# Side-chain replacements in an antibody Fv against YtxJ

The target was the bacillithiol system redox-active protein YtxJ from Bacteroidota.

Target sequence: MSFFGKMFDKKADDKESLPHVFWNCLEEVSFDAIEKQSFEKPIVIFKHSTRCSISRFVWNRFQQDYDIPDEKAVVYYLDLLAYRSISNEIAEKFGVIHQSPQVIVLKEGKAVYNASHDAIEVEKLKFLL

Starting Fv, with heavy (HC) and light (LC) chains each numbered sequentially: VH: DVQLQESGPSLVKPSQTLSLTCSVTGDKIRYVSWSWIRKFPGNRLEYMGFVNAAGNTYYNPSLKSRISITRDTSKNQYYLDLNSVTTEDTATYYCANRMLRYWGQGTLVTVSA VL: DIVLTQSPATLSVTPGNSVSLSCRASQSVGGGLHWYQQKSHESPRLLIKYATGRVSGIPSRFSGSGSGTDFTLSINSVETEDFGMYFCQQAYTRLFTFGGGTKLEIK

Predicted starting complex, target first:
């Protein structure tokens, strides 16, 4: 079943974004560092549009569901409204068409997975990590 | 599995520096943020501060001039220094990850003349 | 600082009965509220993340509710292993604060 109901139900569940304080801030590190890290441990990047109710819903569900052990992945958060240039650079460097919200998984310097909108699910990440 | 272990003195004299080590196994500390928390007699918990993956530190304002959190990624350890201690710093000290899901067992530090 | 006020300070209950523990924040923390259990001589154990998210391995008798400033931890059919301290913690700001705790004890 498609998750279209999330899109059309956005007014019914338009809650404030859950805090991102537990995730690394992508704007604090260089992409060269991210690329090097991805050879040691998978990288999960969540790009969030904080003023979009669909992005808030997807972010909040993702945070509620996230139970992947710290040793399995390094997690990065990007506020794509505040850091549009970094978001654009991700698309260019890793060859991933920009979407919002979007999760990207990096391994060995390459984007091996991405998902957007209602396709974003924590359980799908577990098979990659 | 990530495991954390506090180590350091159990007794510190007033005006000295309290120094603790957290040894982390099961993951490399360089990729995540790491916290120090303390629990006072009477069950009050205080978040003391953290060091993030970039090495930046963030401290509870009540401790700002007395606290230092550092790390040594080659030893996979991070540290707490709390200077100019008083008896009011007597507490059980915990290291933990940023989410506060993985905790050390805690170490009681008594500040006494 | 965001102050979290937990009530009651002590809650006496007969095993098998259900209880609710309250946490109120001095300002909105959205859904950024976590619940911990701490038994004697143990480290805190995370029970509920983000107000309502039961952590893997936590029994289904534990549930959380609320948002903004008023939060509740519910324990349906309390078991003897549930006695101990319960703390709420806000994760809305970068530097976390904790409530003063509720002691759950046998009646």
């Amino acid at each position: 079943m498609s998750f279209f109901g999330k899109m059309f139900d956005k007014k019914a569940d338009d809650k404030e974004s859950l805090p991102h304080v537990f995730w690394n801030c992508l704007e604090e590190v260089s992409f060269d560092a991210i690329e090097k890290q991805s050879f040691e441990k998978p990288i999960v990047i969540f790009k969030h549009s904080t003023r979009c109710s669909i992005s808030r819903f997807v972010w909040n569900r993702f945070q509620q569901d996230y139970d992947i052990p710290d040793e399995k992945a390094v997690v990065y958060y990007l506020d794509l409204l505040a850091y549009r240039s970094i978001s654009n650079e991700i698309a260019e460097k890793f060859g991933v068409i920009h979407q919002s919200p979007q999760v990207i998984v990096l391994k060995e310097g390459k984007a091996v997975y991405n998902a957007s909108h209602d396709a974003i699910e924590v359980e799908k990440l577990k098979f990659l990590l | 599995d990530v495991q954390l272990q506090e180590s350091g003195p159990s007794l510190v004299k007033p005006s000295q520096t309290l120094s603790l080590t957290c040894s982390v196994t099961g993951d490399k500390i360089r990729y995540v943020s790491w916290s120090w928390i303390r629990k006072f007699p009477g069950n009050r918990l205080e978040y003391m501060g953290f060091v993030n993956a970039a090495g930046n530190t963030y401290y509870n304002p009540s401790l700002k001039s007395r606290i230092s959190i550092t790390r040594d990624t080659s030893k996979n350890q991070y540290y707490l220094d709390l200077n100019s201690v008083t008896t009011e710093d007597t507490a059980t000290y915990y290291c933990a990850n940023r989410m506060l899901r993985y905790w050390g067992q805690g170490t009681l530090v008594t500040v006494s003349a | 600082d965001i102050v979290l006020t937990q009530s009651p300070a002590t809650l006496s209950v007969t095993p098998g009965n259900s209880v609710s523990l309250s946490c109120r924040a001095s300002q909105s923390v959205g859904g950024g509220l976590h619940w911990y259990q701490q038994k004697s001589h143990e480290s805190p154990r995370l029970l509920i993340k983000y107000a309502t998210g039961r952590v893997s391995g936590i029994p289904s008798r534990f549930s959380g509710s609320g948002s903004g400033t008023d939060f509740t931890l519910s324990i349906n059919s309390v078991e003897t292993e549930d006695f101990g301290m319960y703390f709420c913690q806000q994760a809305y700001t970068r530097l976390f604060t904790f409530g003063g705790g509720t002691k759950l004890e046998i009646k």

All structures and effects on binding were computed predictions, and none was measured.

1. Introducing LC G32N into the binder sharply lowered its predicted affinity relative to the starting design, which remained the template. The glycine, in CDR-L1, had only grazed target L18 and P19. The variant could not be placed reliably on the target, so its contacts were unknown. A polar amide may have been a poor neighbor for these nonpolar side chains, which offer it no hydrogen bonds.

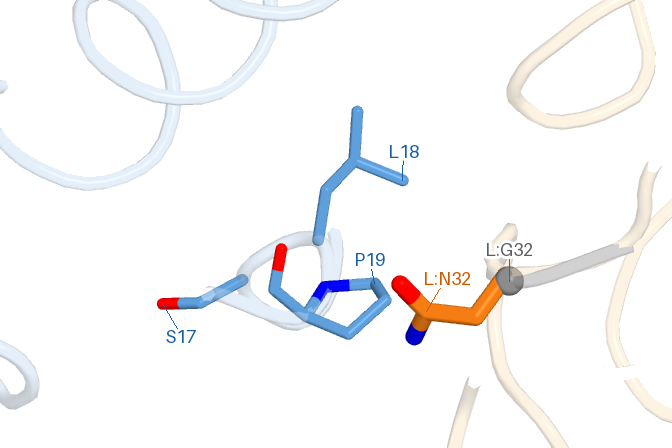
LC G32N near target S17, L18 and P19, with the variant laid onto the earlier pose (old side chain gray, new one orange, target residues blue). Only one of the repeated predictions is pictured each time, with dashes for its possible hydrogen bonds; the discussion ignores those that don't recur across predictions.

2. For the HC V32N design, binding was expected to be stronger than the template's. In CDR-H1, the valine had lain at the edge of target N24, whereas the asparagine lightly touched target K41 and D70. An amide plausibly suited these charged surroundings better than a hydrocarbon, although such faint contacts did not establish a cause. This design became the template.

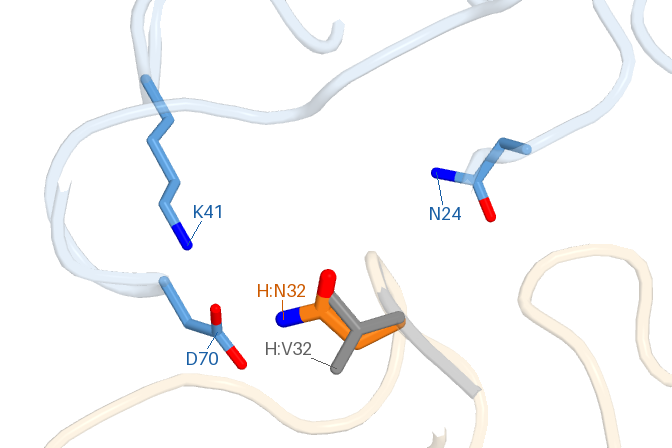
HC V32N with target N24, K41 and D70.

3. The predicted affinity conferred by HC K28H, HC S33Q, HC N97L and LC R94G together trailed far behind that of the template. HC H28 lost the lysine's salt bridge to target E40, and HC L97 could not reproduce the asparagine's hydrogen bond to target D70. HC Q33 reached the backbone of target F22 and W23 with hydrogen bonds, where serine had merely brushed N24. The faint contact at LC 94 moved from target V21 to L18 and P19. The whole pose shifted, and LC Y50 lost its hold on those last two residues. The lost polar pairings may have mattered, but no replacement could be blamed individually, and none was retained.

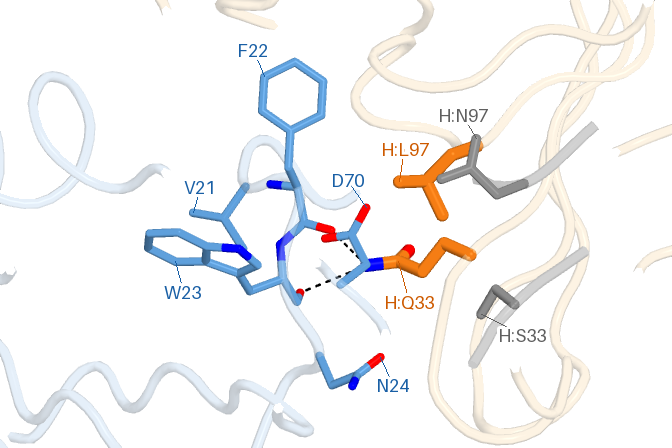
HC S33Q and HC N97L with target V21, F22, W23, N24 and D70.

4. Under HC Y31F, predicted affinity for the target went up. The tyrosine, in CDR-H1, had rested against target Q37, E40 and V74 and formed a hydrogen bond with E40. Phenylalanine gave up that bond but kept the packing, extended it to target K41, and preserved the hydrogen bond from its backbone to target N24. The site apparently valued the ring, lying against valine and the carbon stems of polar side chains, more than the hydroxyl. HC F31 joined HC N32 in the template.

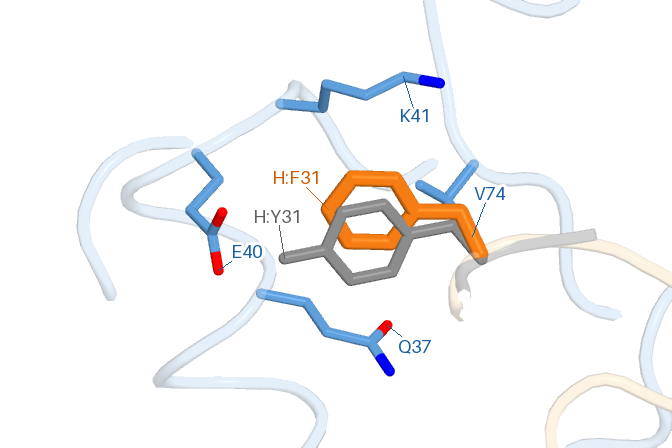
HC Y31F with target Q37, E40, K41 and V74.

5. Relative to the template, LC Y50V made the predicted interaction weaker. This CDR-L2 tyrosine had spanned target L18, P19, F22 and Q63, with hydrogen bonds to Q63 and the backbone of P19, and another from its own backbone to Q64. Valine made none of these bonds and packed only against L18 and Q64. It was probably too short to bridge the two parts of the target surface in this template, and the tyrosine stayed.

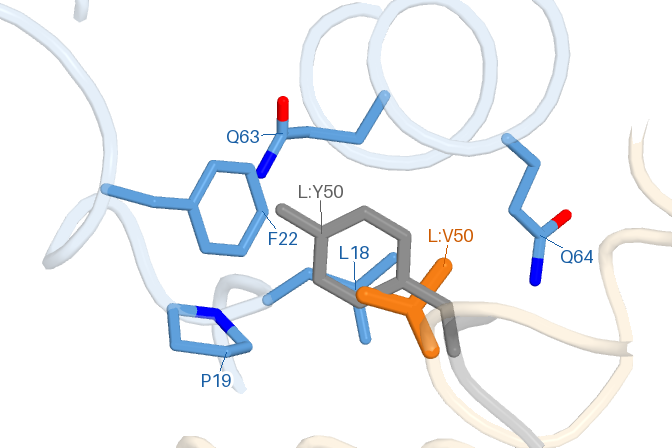
LC Y50V with target L18, P19, F22, Q63 and Q64.

6. Introducing HC A53I left the predicted affinity about where it was. The alanine in CDR-H2 had scarcely reached target N24, while isoleucine packed against both N24 and Y76. Elsewhere, HC N32 gained a hydrogen bond to target D70, but those from the HC F31 backbone to target N24 and from LC Y92 to target E16 disappeared. Gains and losses may have canceled, and the template was unchanged.

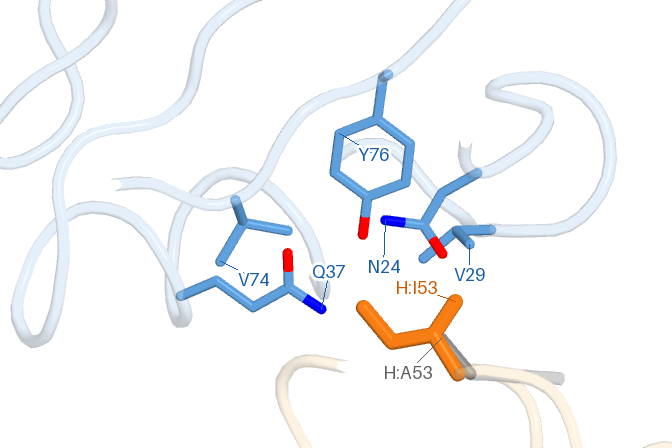
HC A53I with target N24, V29, Q37, V74 and Y76.

7. For the LC T93Y design, expected binding was much weaker than the template's. This CDR-L3 position had little direct contact either way: threonine skimmed target V21, and tyrosine skimmed target H20. The larger changes occurred around it. HC R98 exchanged its hydrogen bond to the target V21 backbone for one to H20, LC Y50 lost its bond to the target P19 backbone, and LC Y92 switched from target E16 to the S17 backbone. The bulky ring may therefore have acted indirectly, by disturbing how this target loop was held. Threonine was kept.

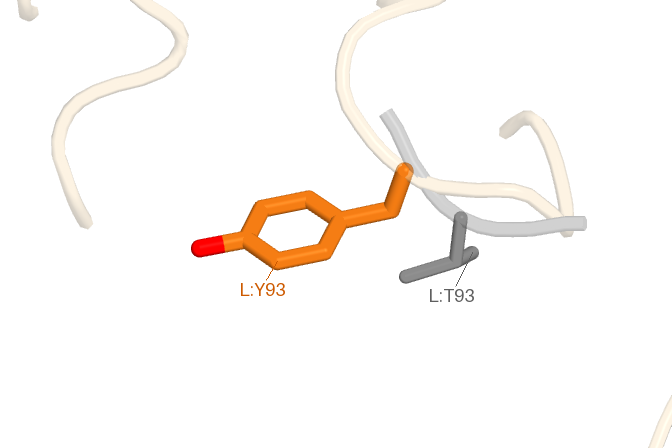
LC T93Y, with no target residue close enough to be drawn.

8. The modelled affinity conferred by HC R98Y fell far below that of the template. The CDR-H3 arginine had packed against target V21 and F22 while hydrogen bonding to the V21 backbone. Tyrosine still met F22 but bonded to target H20 instead, and LC Y50 came away from target L18 and P19. As in design 7, a steep predicted loss accompanied release of the V21 backbone. A flexible cationic side chain seemed better able than a rigid ring to reach that backbone, and arginine remained.

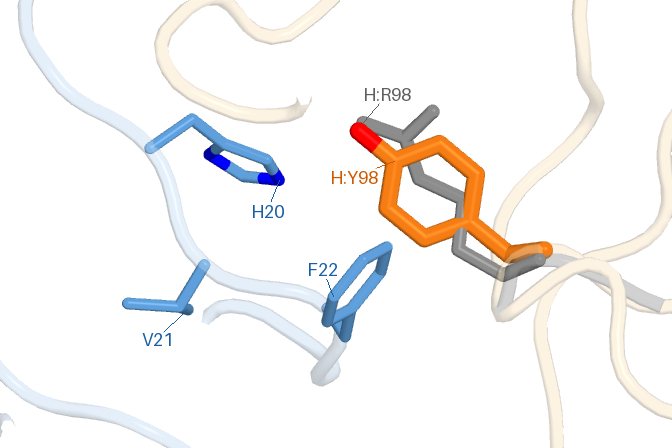
HC R98Y with target H20, V21 and F22, the old binder laid onto the new pose.

9. Under the combination of HC S33Q, HC A53I, HC M99R and LC G32M, predicted affinity rose. HC Q33 formed hydrogen bonds with target N24 and the W23 backbone, beyond the reach of serine, and HC I53 packed against N24. HC R99 kept the methionine's packing on target F22 and added a salt bridge to target D70, using both its carbon stem and its charged tip. LC M32 covered target L18 and P19, offering a nonpolar surface where design 1 had put an amide.

Elsewhere, HC N32 bonded to target D70 and HC Y102 moved from D70 to bond with E71, while hydrogen bonds from HC F31 to target N24 and from LC K49 to the target Q63 backbone were lost. HC A53I had been neutral alone and HC S33Q had appeared in an unfavorable combination, so no single replacement could be credited. All four entered the template.

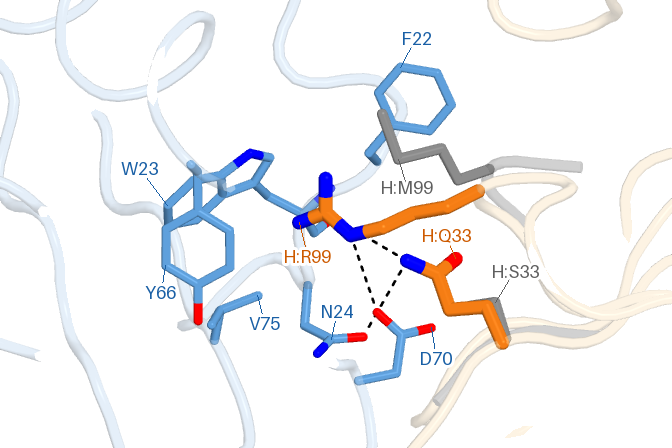
HC M99R and HC S33Q with target F22, W23, N24, Y66, D70 and V75.

10. Relative to the new template, HC R98K made the predicted interaction neither stronger nor weaker. Lysine preserved the hydrogen bond to the target V21 backbone, though it no longer packed against F22. HC I53 picked up contact with target Y76, and LC R94 with V21. Taken with design 8, this suggested that a long cationic donor to the backbone mattered more here than packing on F22. The template kept arginine.

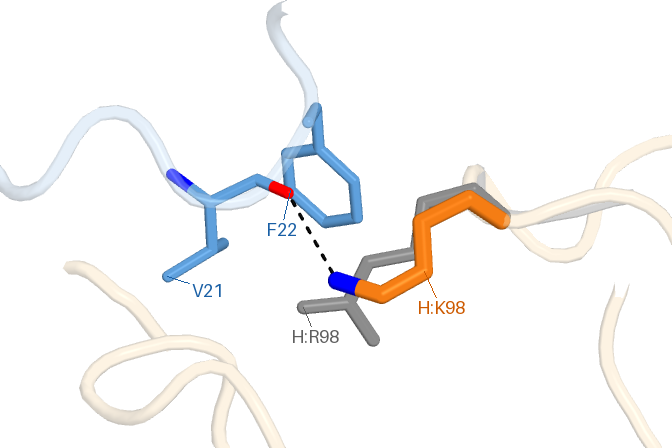
HC R98K with target V21 and F22.

11. Introducing HC N52L lowered the predicted affinity. The CDR-H2 asparagine had formed a hydrogen bond with target E28, which leucine hardly touched. The two side chains were similar in size, so the likely cost was the removal of a donor beside a carboxylate. The replacement was not adopted.

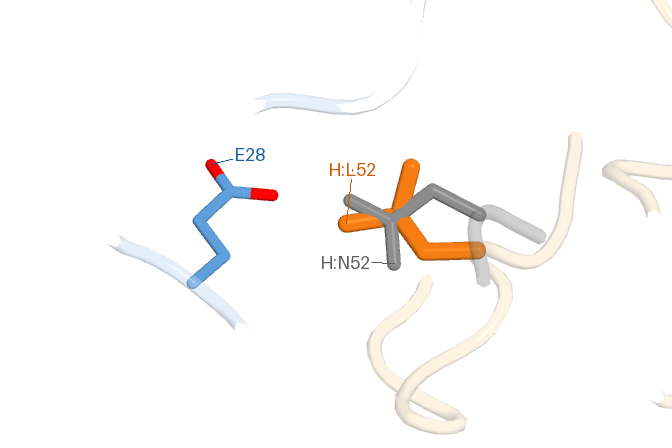
HC N52L with target E28.

12. For the HC I53R design, binding was expected to be far weaker than the template's. Isoleucine had packed against target N24, but the arginine variant yielded no dependable pose from which to read contacts. Since both alanine and isoleucine had been accommodated, the length or charge of arginine may have been ill suited to a site near target V29, V74 and Y76. Isoleucine stayed.

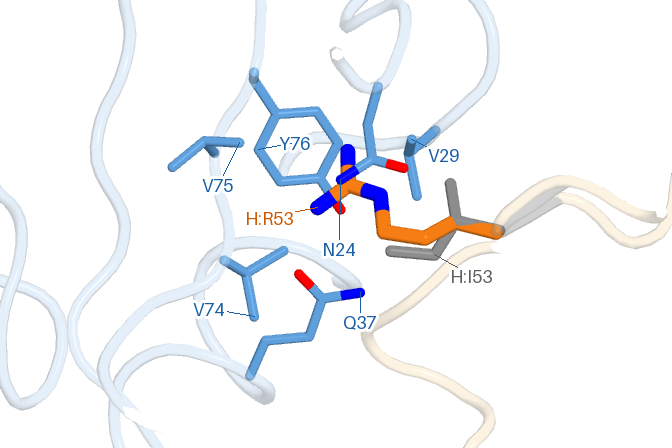
HC I53R near target N24, V29, Q37, V74, V75 and Y76, with the variant laid onto the earlier pose.

13. The predicted affinity conferred by HC G26T, LC H34M, LC K49N and LC Y50I together roughly equaled that of the template. HC 26 remained at the fringe of target E71, and LC M34 packed against target F22 as histidine had. The framework residue LC 49 moved its hydrogen bond from the backbone of target Y66 to that of Q64. LC I50 retained the tyrosine's packing on target Q63 and Q64 and bonded to Q64 through its backbone.

In this template LC Y50 no longer packed against target L18 and P19, which LC M32 covered. That might explain why an aliphatic residue was tolerated here but not in design 5, although the accompanying replacements could also have compensated. None was carried forward.

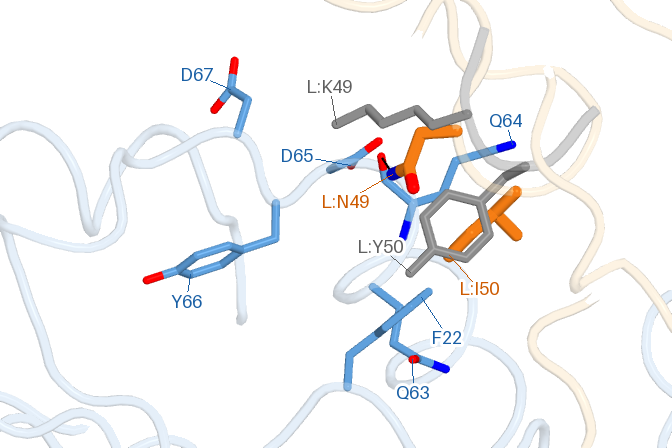
LC Y50I and LC K49N with target F22, Q63, Q64, D65, Y66 and D67.

14. Under HC R30H, predicted affinity held steady. The CDR-H1 arginine had formed a salt bridge with target E40, whereas histidine made no lasting contact, and HC Y102 regained packing on target D70. The bridge was apparently dispensable, perhaps because HC K28 also paired with E40. The template was left as it was.

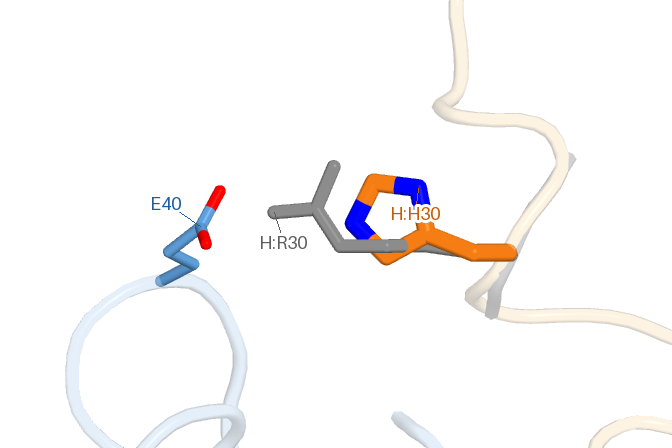
HC R30H with target E40.

15. Relative to the template, HC F31V, HC R99F, LC A91K and LC F96Q together made the predicted interaction much weaker, and no trustworthy pose emerged. The replacements removed the HC F31 ring from target Q37, E40, K41 and V74, and the HC R99 charge from target D70. They also put polar side chains where LC A91 had packed against target F22 and LC F96 against V21 and F22. Any of these changes could have contributed, and all were discarded.

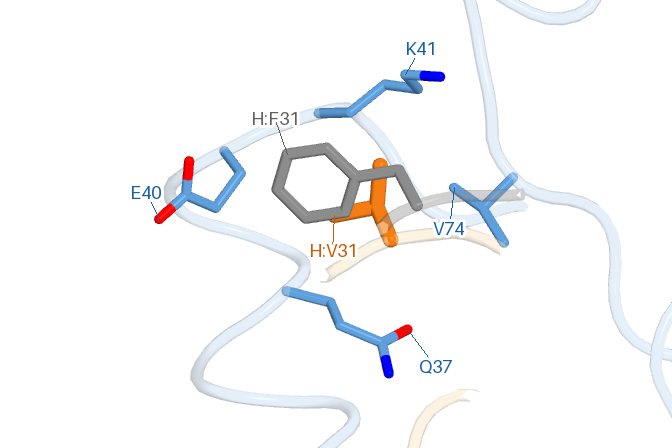
HC F31V with target Q37, E40, K41 and V74.

The best overall was design 9, predicted to bind far more strongly than the starting Fv, with a confidently modelled interface. It carried HC Y31F, V32N, S33Q, A53I and M99R, together with LC G32M.

Final sequence: VH: DVQLQESGPSLVKPSQTLSLTCSVTGDKIRFNQWSWIRKFPGNRLEYMGFVNIAGNTYYNPSLKSRISITRDTSKNQYYLDLNSVTTEDTATYYCANRRLRYWGQGTLVTVSA VL: DIVLTQSPATLSVTPGNSVSLSCRASQSVGGMLHWYQQKSHESPRLLIKYATGRVSGIPSRFSGSGSGTDFTLSINSVETEDFGMYFCQQAYTRLFTFGGGTKLEIK

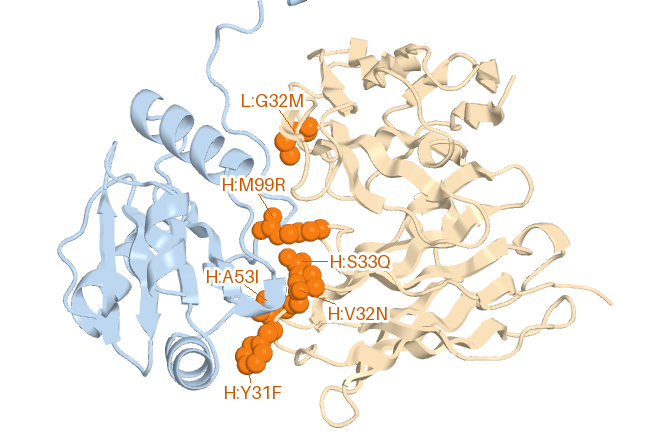
The final complex, with the target pale blue, the binder pale orange and side chains that differ from the start shown as orange spheres.

The predictions favored a binder that enclosed the target loop from L18 to F22 in largely nonpolar contacts while anchoring its backbone. In the best design, LC M32 covered L18 and P19, and LC H34, A91 and F96 joined the stem of HC R99 around F22. Arginine or lysine at HC 98 held the V21 backbone. Phenylalanine was preferred to tyrosine at HC 31, against target Q37, E40, K41 and V74, and LC 50 seemed to need more bulk than valine, at least with glycine at LC 32.

The target's polar groups were best met by donors: HC N52 for E28, HC N32, N97 and R99 for D70, and HC Q33 for N24 and the W23 backbone. Among these, only the asparagines at HC 32 and 52 were supported by single replacements. The salt bridge from HC R30 appeared optional. The predictions disfavored asparagine at LC 32, leucine at HC 52, arginine at HC 53, and tyrosine at LC 93 or HC 98, where it coincided with a loosened hold on the target loop.